Designing a helical binder for a MazG domain

The site on this MazG nucleotide pyrophosphohydrolase domain-containing protein from Muribaculaceae posed a problem of mixed chemistry: a long, largely helical surface on which hydrophobic side chains lay among acidic and polar ones. A binder had to cover the nonpolar parts without stranding polar groups away from water. All structures and binding outcomes described here were computed, not measured.

Target sequence: MENKDKPLSTEIPQMSDKEFEDTIRLAIKTYGKEAQTQMLFEEMSELQNALCKLARNRGTADQVCEEIADVMIMCLQMAHIYGTKRIEQWANRKMIRLKDRLNHDSQTKA

Starting 69-residue minibinder: DEEDLEDMSLFEIFSLVLDAVYELVEDYIEKNEDSDGDDSDDDLQKLVQQIIDLIVMFLIMVIQRRRRQ

The predicted pose of the binder on its target:
């Protein structure tokens, strides 16, 4: 059974933390806050399209991963633009709520 | 595990999240081939929630890394 090739991530070059953060900052400086906000809308739409294809048995994991990567990068840019502290507070609150939900579902699914 | 992630670079964490998404989507695809169509809607919603959870976790880790610098 020859299944899928290894994940695409094994082909991606390594990047230092400084280089990672500098790339995020450079993208915002190069294109501008308004253009990157528009790009976020486009990437979220592409992710929705990829997920819709999965629902009809037409998508692939690689396609979804590509769009997820784009969305994750754009979210980091938005955090830089709009302020990381408020975003961190909300994200942490949502993770706590998720942990509680998973814990509850685990106890009731017997 | 979550605690072990503090030793990884941001790029390694980014890559790890993408590997996790890949596995989740592959699991969905395999399960959907064995399941009736009605169950696939619930599985897709679960997949979407899991992906959102991974994205949120990633964002938190990157933001927390900045505060420690």
């Amino acid at each position: 059974m020859e299944n899928k090739d290894k994940p695409l991530s094994t082909e991606i070059p390594q990047m230092s933390d400084k280089e990672f953060e500098d790339t995020i900052r450079l993208a915002i400086k190069t294109y501008g806050k308004e253009a990157q906000t528009q790009m976020l809308f486009e990437e979220m739409s592409e992710l929705q399209n990829a997920l819709c294809k999965l629902a009809r048995n037409r998508g692939t994991a690689d396609q979804v991963c590509e769009e997820i990567a784009d969305v994750m990068i754009m979210c980091l840019q938005m955090a830089h633009i709009y302020g990381t502290k408020r975003i961190e507070q909300w994200a942490n609150r949502k993770m706590i709520r998720l942990k509680d939900r998973l814990n509850h579902d685990s106890q009731t699914k017997a | 595990d979550e605690e072990d992630l503090e030793d990884m670079s941001l790029f390694e964490i980014f890559s790890l999240v993408l590997d996790a998404v890949y596995e989740l989507v592959e699991d969905y695809i395999e399960k959907n081939e064995d399941s009736d169509g009605d169950d696939s809607d619930d599985d897709l919603q679960k997949l979407v929630q899991q992906i959102i959870d991974l994205i949120v976790m990633f964002l938190i880790m990157v933001i927390q890394r900045r505060r420690r610098q």

The binder met the target with its second and third helices. Each trial edited the reference, meaning the best design up to that point, and was compared with it.

Trial 1. The complex formed with the binder bearing F58->K was predicted to be far looser than with the starting design. In the third helix, F58 had rested against target M72 and L76; with lysine, the binder could not be placed reliably. Burying a charge against these nonpolar side chains was probably too costly. F58 stayed.

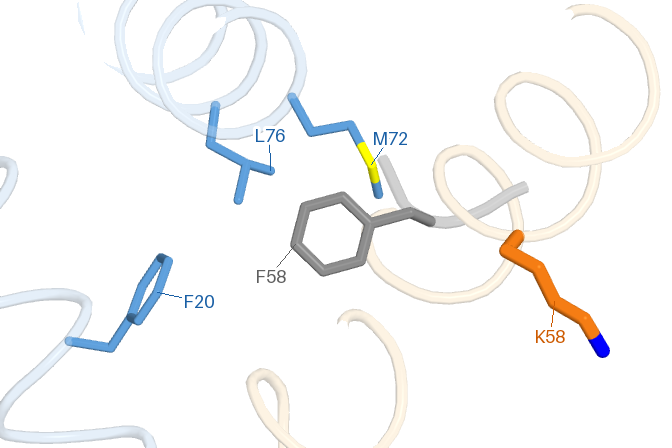
F58->K near target F20, M72 and L76, with the old side chain in gray, the new one in orange and target residues in blue. Each close-up shows one of several predicted models, with close polar atoms joined by dashes; the discussion ignores those that don't recur across predictions.

Trial 2. On the matter of I60->L, predicted binding improved. This third-helix position traded contact with target A91 and M95 for contact with E88, A91 and N92. Elsewhere, binder Y22 reached target D62, while binder I55 left target I68. Leucine branches farther from the backbone than isoleucine, which may have suited both the helix and the surface opposite. This variant became the reference.

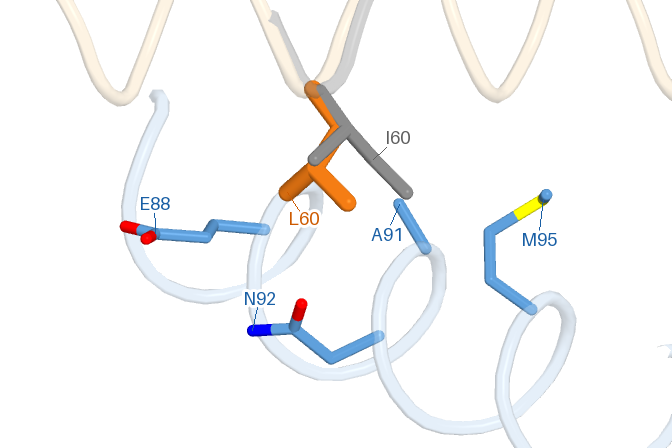
I60->L with target E88, A91, N92 and M95.

Trial 3. According to the prediction, F14->L + L60->S made the binder much worse at holding the target. In the second helix, F14 had spanned target A69, M72 and I73, whereas leucine reached only M72. S60 touched target M95 but gave up E88, A91 and N92, and nearby binder V56 and L59 also lost contacts. Both edits removed hydrophobic bulk, a plausible cause, though their shares could not be separated. Neither was kept.

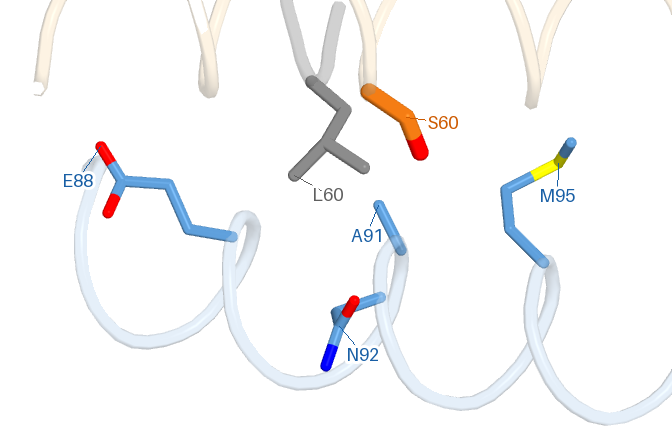
L60->S with target E88, A91, N92 and M95.

Trial 4. In the E12->Q variant, the binder's predicted hold was essentially unchanged. E12, in the second helix, had leaned on target Q14, which glutamine only grazed. Neither that contact nor the negative charge seemed to matter much, and the reference stood.

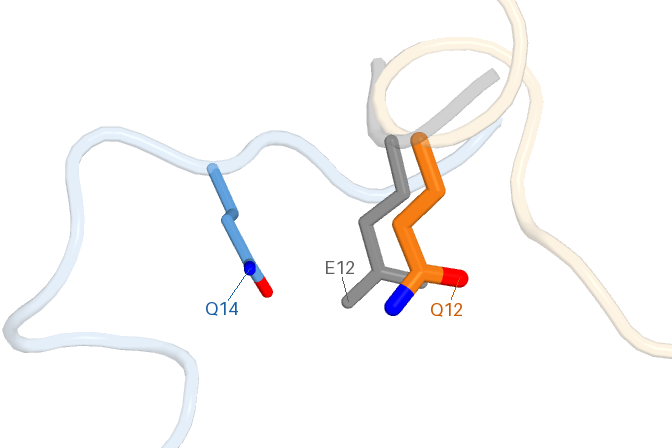
E12->Q beside target Q14.

Trial 5. With L44->A + L59->A, the modelled complex was far looser, and no dependable binding arrangement emerged. These third-helix leucines had covered separate patches, L44 meeting target A55 and L59 meeting target C75 and L76. Alanine was presumably too short to fill one or both spaces, but the trial could not say which. Both leucines stayed.

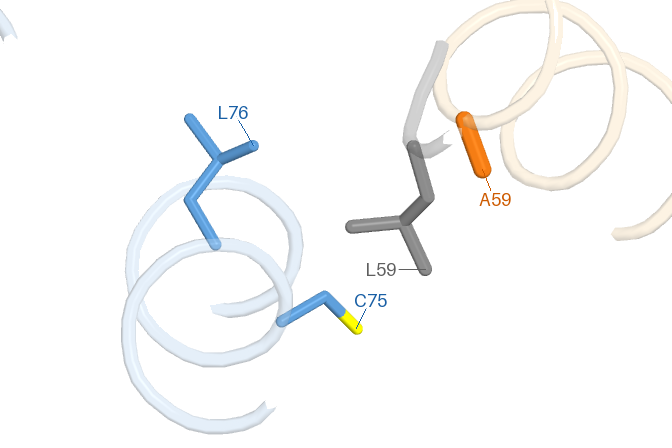
L59->A with target C75 and L76.

Trial 6. As for R65->N, predicted binding was about the same. Near the end of the third helix, R65 had formed a salt bridge with target D17, which the shorter, neutral asparagine scarcely reached. An exposed ion pair competes with water, perhaps explaining why this one was dispensable. The edit was not adopted.

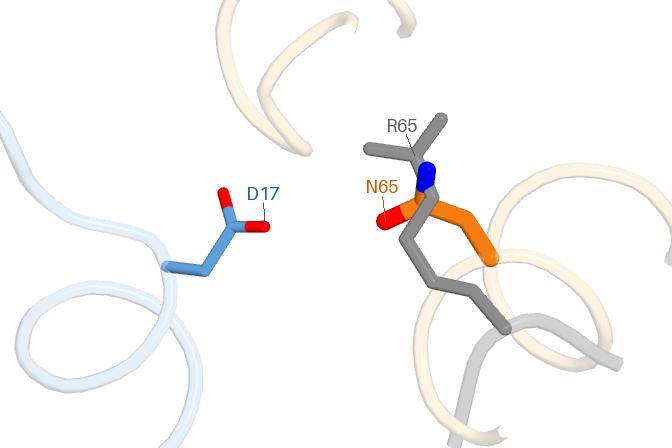
R65->N beside target D17.

Trial 7. The prediction left the S35->N binder no better or worse at holding the target. This loop position went from brushing target N57 to hydrogen bonding with it. A bond between flexible loops may only have replaced bonds to water. S35 remained.

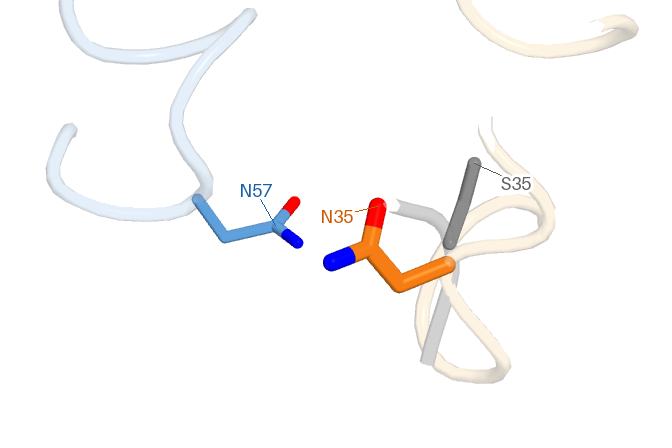
S35->N beside target N57.

Trial 8. In the L60->V variant, the computed hold was weaker. Valine kept target A91 but lost E88 and N92. Valine and the original isoleucine both branch next to the backbone, and both fared worse than leucine, suggesting that this position needed reach and shape as well as hydrophobicity. L60 was retained.

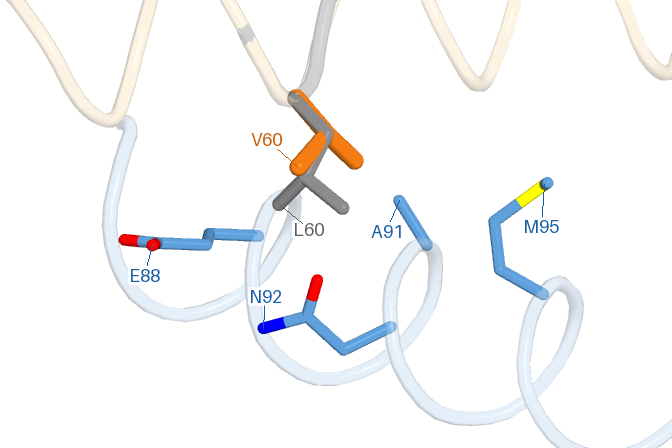
L60->V with target E88, A91, N92 and M95.

Trial 9. The complex with the binder bearing L10->Y was predicted to be tighter. At the start of the second helix, tyrosine preserved the backbone hydrogen bond to target D17 and the contacts with D17 and F20, but lost E21. Binder L18 also gained contact with target M72. An aromatic ring may have suited the surface beside F20, although the contacts alone did not explain the gain. This variant became the reference.

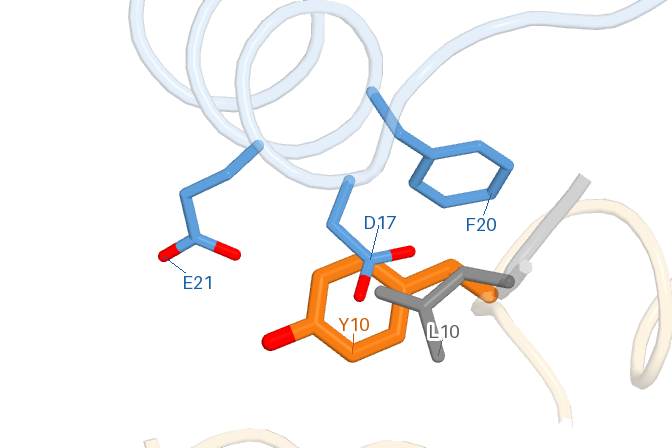
L10->Y with target D17, F20 and E21.

Trial 10. With F58->Y, predicted binding suffered. Tyrosine still touched target M72 but no longer L76. Its only addition was a hydroxyl, so this result, like the larger loss with lysine, suggested a spot that disfavored polar groups. F58 again stayed.

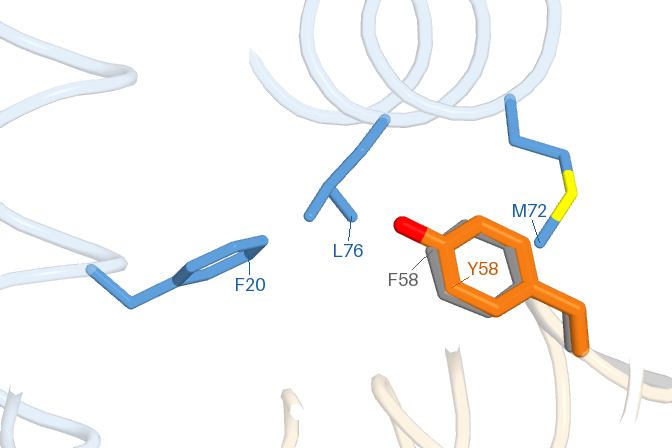
F58->Y near target F20, M72 and L76.

Trial 11. According to the model, Y22->H + I63->L made the binder better at holding the target. In the second helix, H22 kept tyrosine's contacts with target A61, D62 and C65 and added a hydrogen bond to D62. In the third, L63 kept target T84, I87 and E88 and extended to A79. Binder R66 also gained packing and a hydrogen bond with target H80. Better polar pairing, fuller packing or both could have been responsible. The two edits entered the reference together.

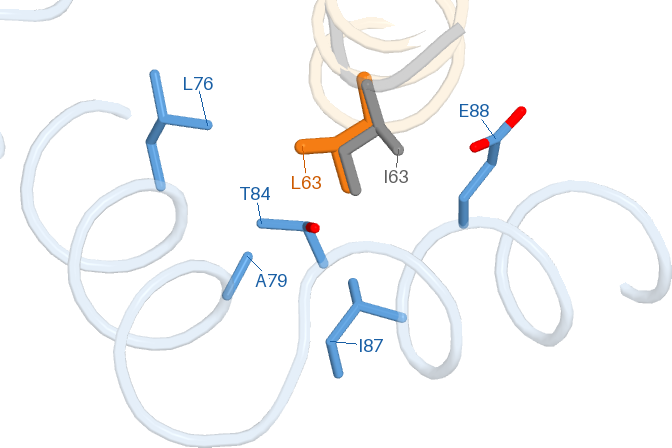
I63->L with target L76, A79, T84, I87 and E88.

Trial 12. In the Q64->R variant, the expected hold hardly changed. This third-helix residue exchanged contact with target E88 for a hydrogen bond to N92, while binder R66 lost its hold on target H80. The polar gains and losses may have cancelled, or all been small. Q64 remained.

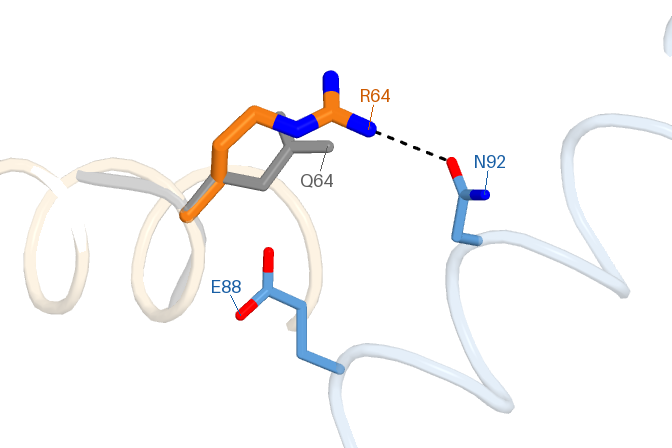
Q64->R with target E88 and N92.

Trial 13. The complex with the I29->E binder was predicted to be about as tight as with the reference. Late in the second helix, glutamate kept isoleucine's contacts with target L54 and T60 and hydrogen bonded to the backbone of A61, though binder R66 again parted from target H80. The charge was probably tolerated because it had a polar partner and could still reach water. The edit was not kept.

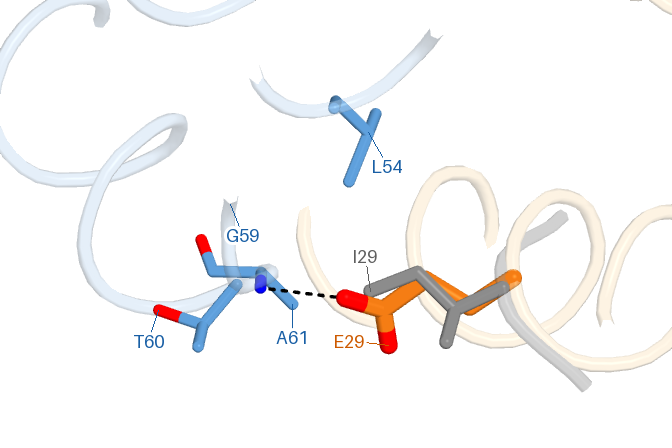
I29->E with target L54, G59, T60 and A61.

Trial 14. Turning to S9->G + L18->Q, predicted binding was little affected. Loop position 9 only skimmed target D17 in either form. In the second helix, L18 had lain against target I68, A69 and M72; glutamine instead touched C65 and A69 and hydrogen bonded to the C65 backbone. That bond may have offset the lost hydrophobic contact. Neither edit was carried forward.

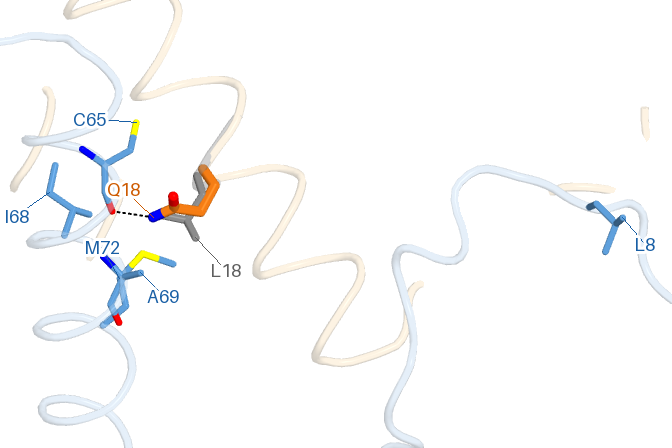
L18->Q with target L8, C65, I68, A69 and M72.

Trial 15. By the prediction, F11->Q + R66->E left the binder holding the target about equally well. Q11, in the second helix, kept contact with target Q14 and added hydrogen bonds to the backbone of P13 and M15. In the third helix, R66 had formed a salt bridge with target E21 and hydrogen bonds with H80 and T84. Glutamate sat unfavorably near E21, but paired with target R25 and still bonded to H80. Having both charges nearby may have let the target accommodate the reversal. The reference stood.

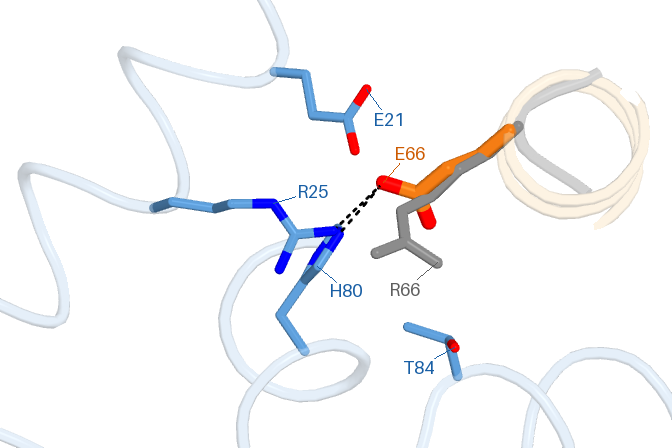
R66->E with target E21, R25, H80 and T84.

Trial 16. In the variant with F11->Q alone, the predicted hold was unchanged. Glutamine touched target Q14 as phenylalanine had, this time without the backbone hydrogen bonds. The ring therefore seemed unnecessary, and the previous result was unlikely to have hidden large opposing effects. F11 remained.

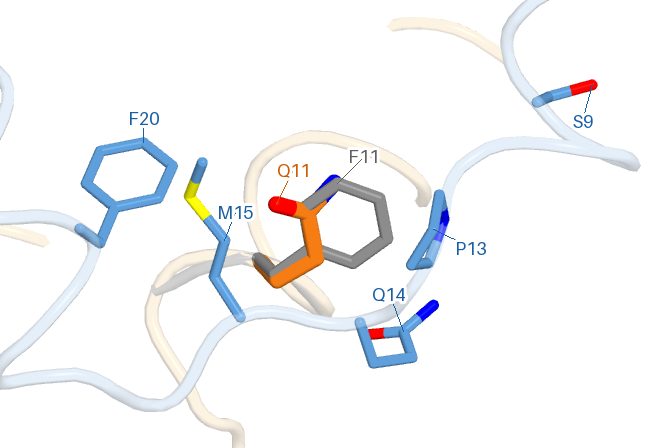
F11->Q with target S9, P13, Q14, M15 and F20.

Trial 17. The complex with the E12->Q + R65->K binder was likely no different from the reference in the prediction. Position 12 now had no persistent target contact in either form, and lysine preserved the salt bridge to target D17. This agreed with the earlier tolerance at both positions, and neither edit was adopted.

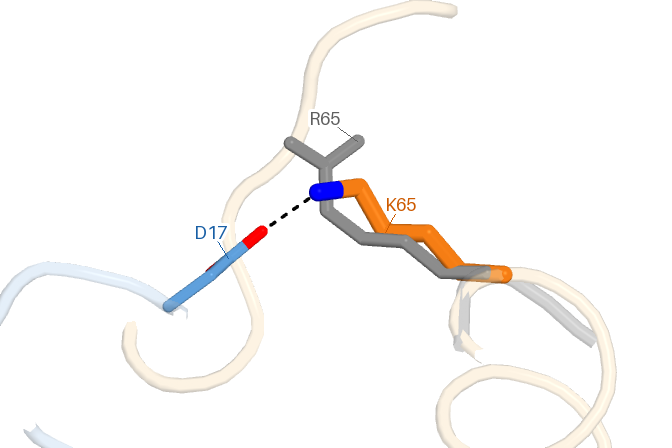
R65->K beside target D17.

Trial 18. On the matter of F11->Q + R66->M, computed binding stayed level. Q11 bonded to the backbone of target P13 and M15 and touched Q14, M15 and F20. Methionine lay against target E21 and H80 without arginine's salt bridge or hydrogen bonds, suggesting that those interactions contributed little overall. Neither edit was kept.

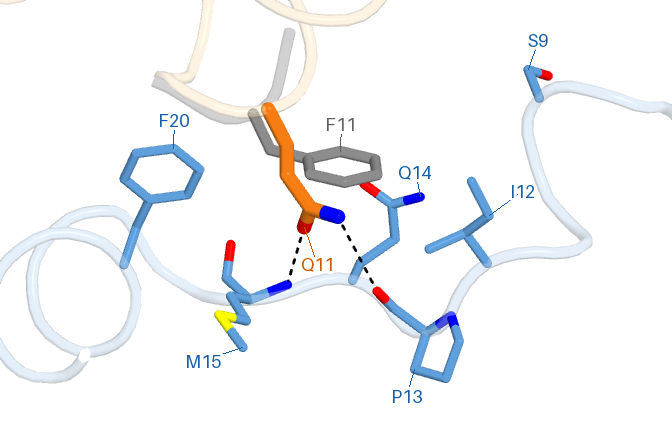
F11->Q with target S9, I12, P13, Q14, M15 and F20.

The best design was the one from trial 11, carrying L10->Y + Y22->H + I60->L + I63->L. It was predicted to bind far better than the starting design, with a confidently modelled interface.

Final sequence: DEEDLEDMSYFEIFSLVLDAVHELVEDYIEKNEDSDGDDSDDDLQKLVQQIIDLIVMFLLMVLQRRRRQ

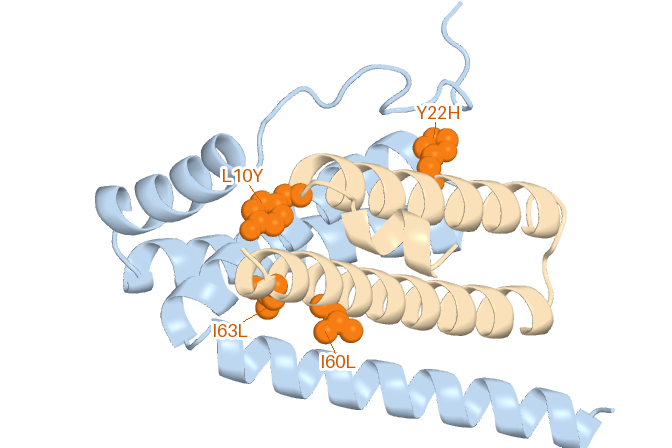
The final complex, with the target in pale blue, the binder in pale orange and side chains that differ from the start as orange spheres.

For this target, the predictions favored a well-fitted hydrophobic center: phenylalanine at binder position 58 against target M72 and L76, and leucine at 60 against target A91 and N92. They also supported keeping binder F14 over target A69, M72 and I73, L44 against target A55, and L59 against target C75 and L76, though these were tested only in paired edits. Around that center, they favored binder Y10 beside target D17 and F20, and the combination of binder H22, bonded to target D62, with L63, reaching target A79 and I87.

Binder positions 11, 12, 18, 29, 35, 64, 65 and 66 tolerated the substitutions tried, and new hydrogen bonds or salt bridges there brought no clear predicted gain. The changes to avoid, by these predictions, were a charge or hydroxyl at 58, a shorter or beta-branched side chain at 60, and trimming the large hydrophobic residues in pairs.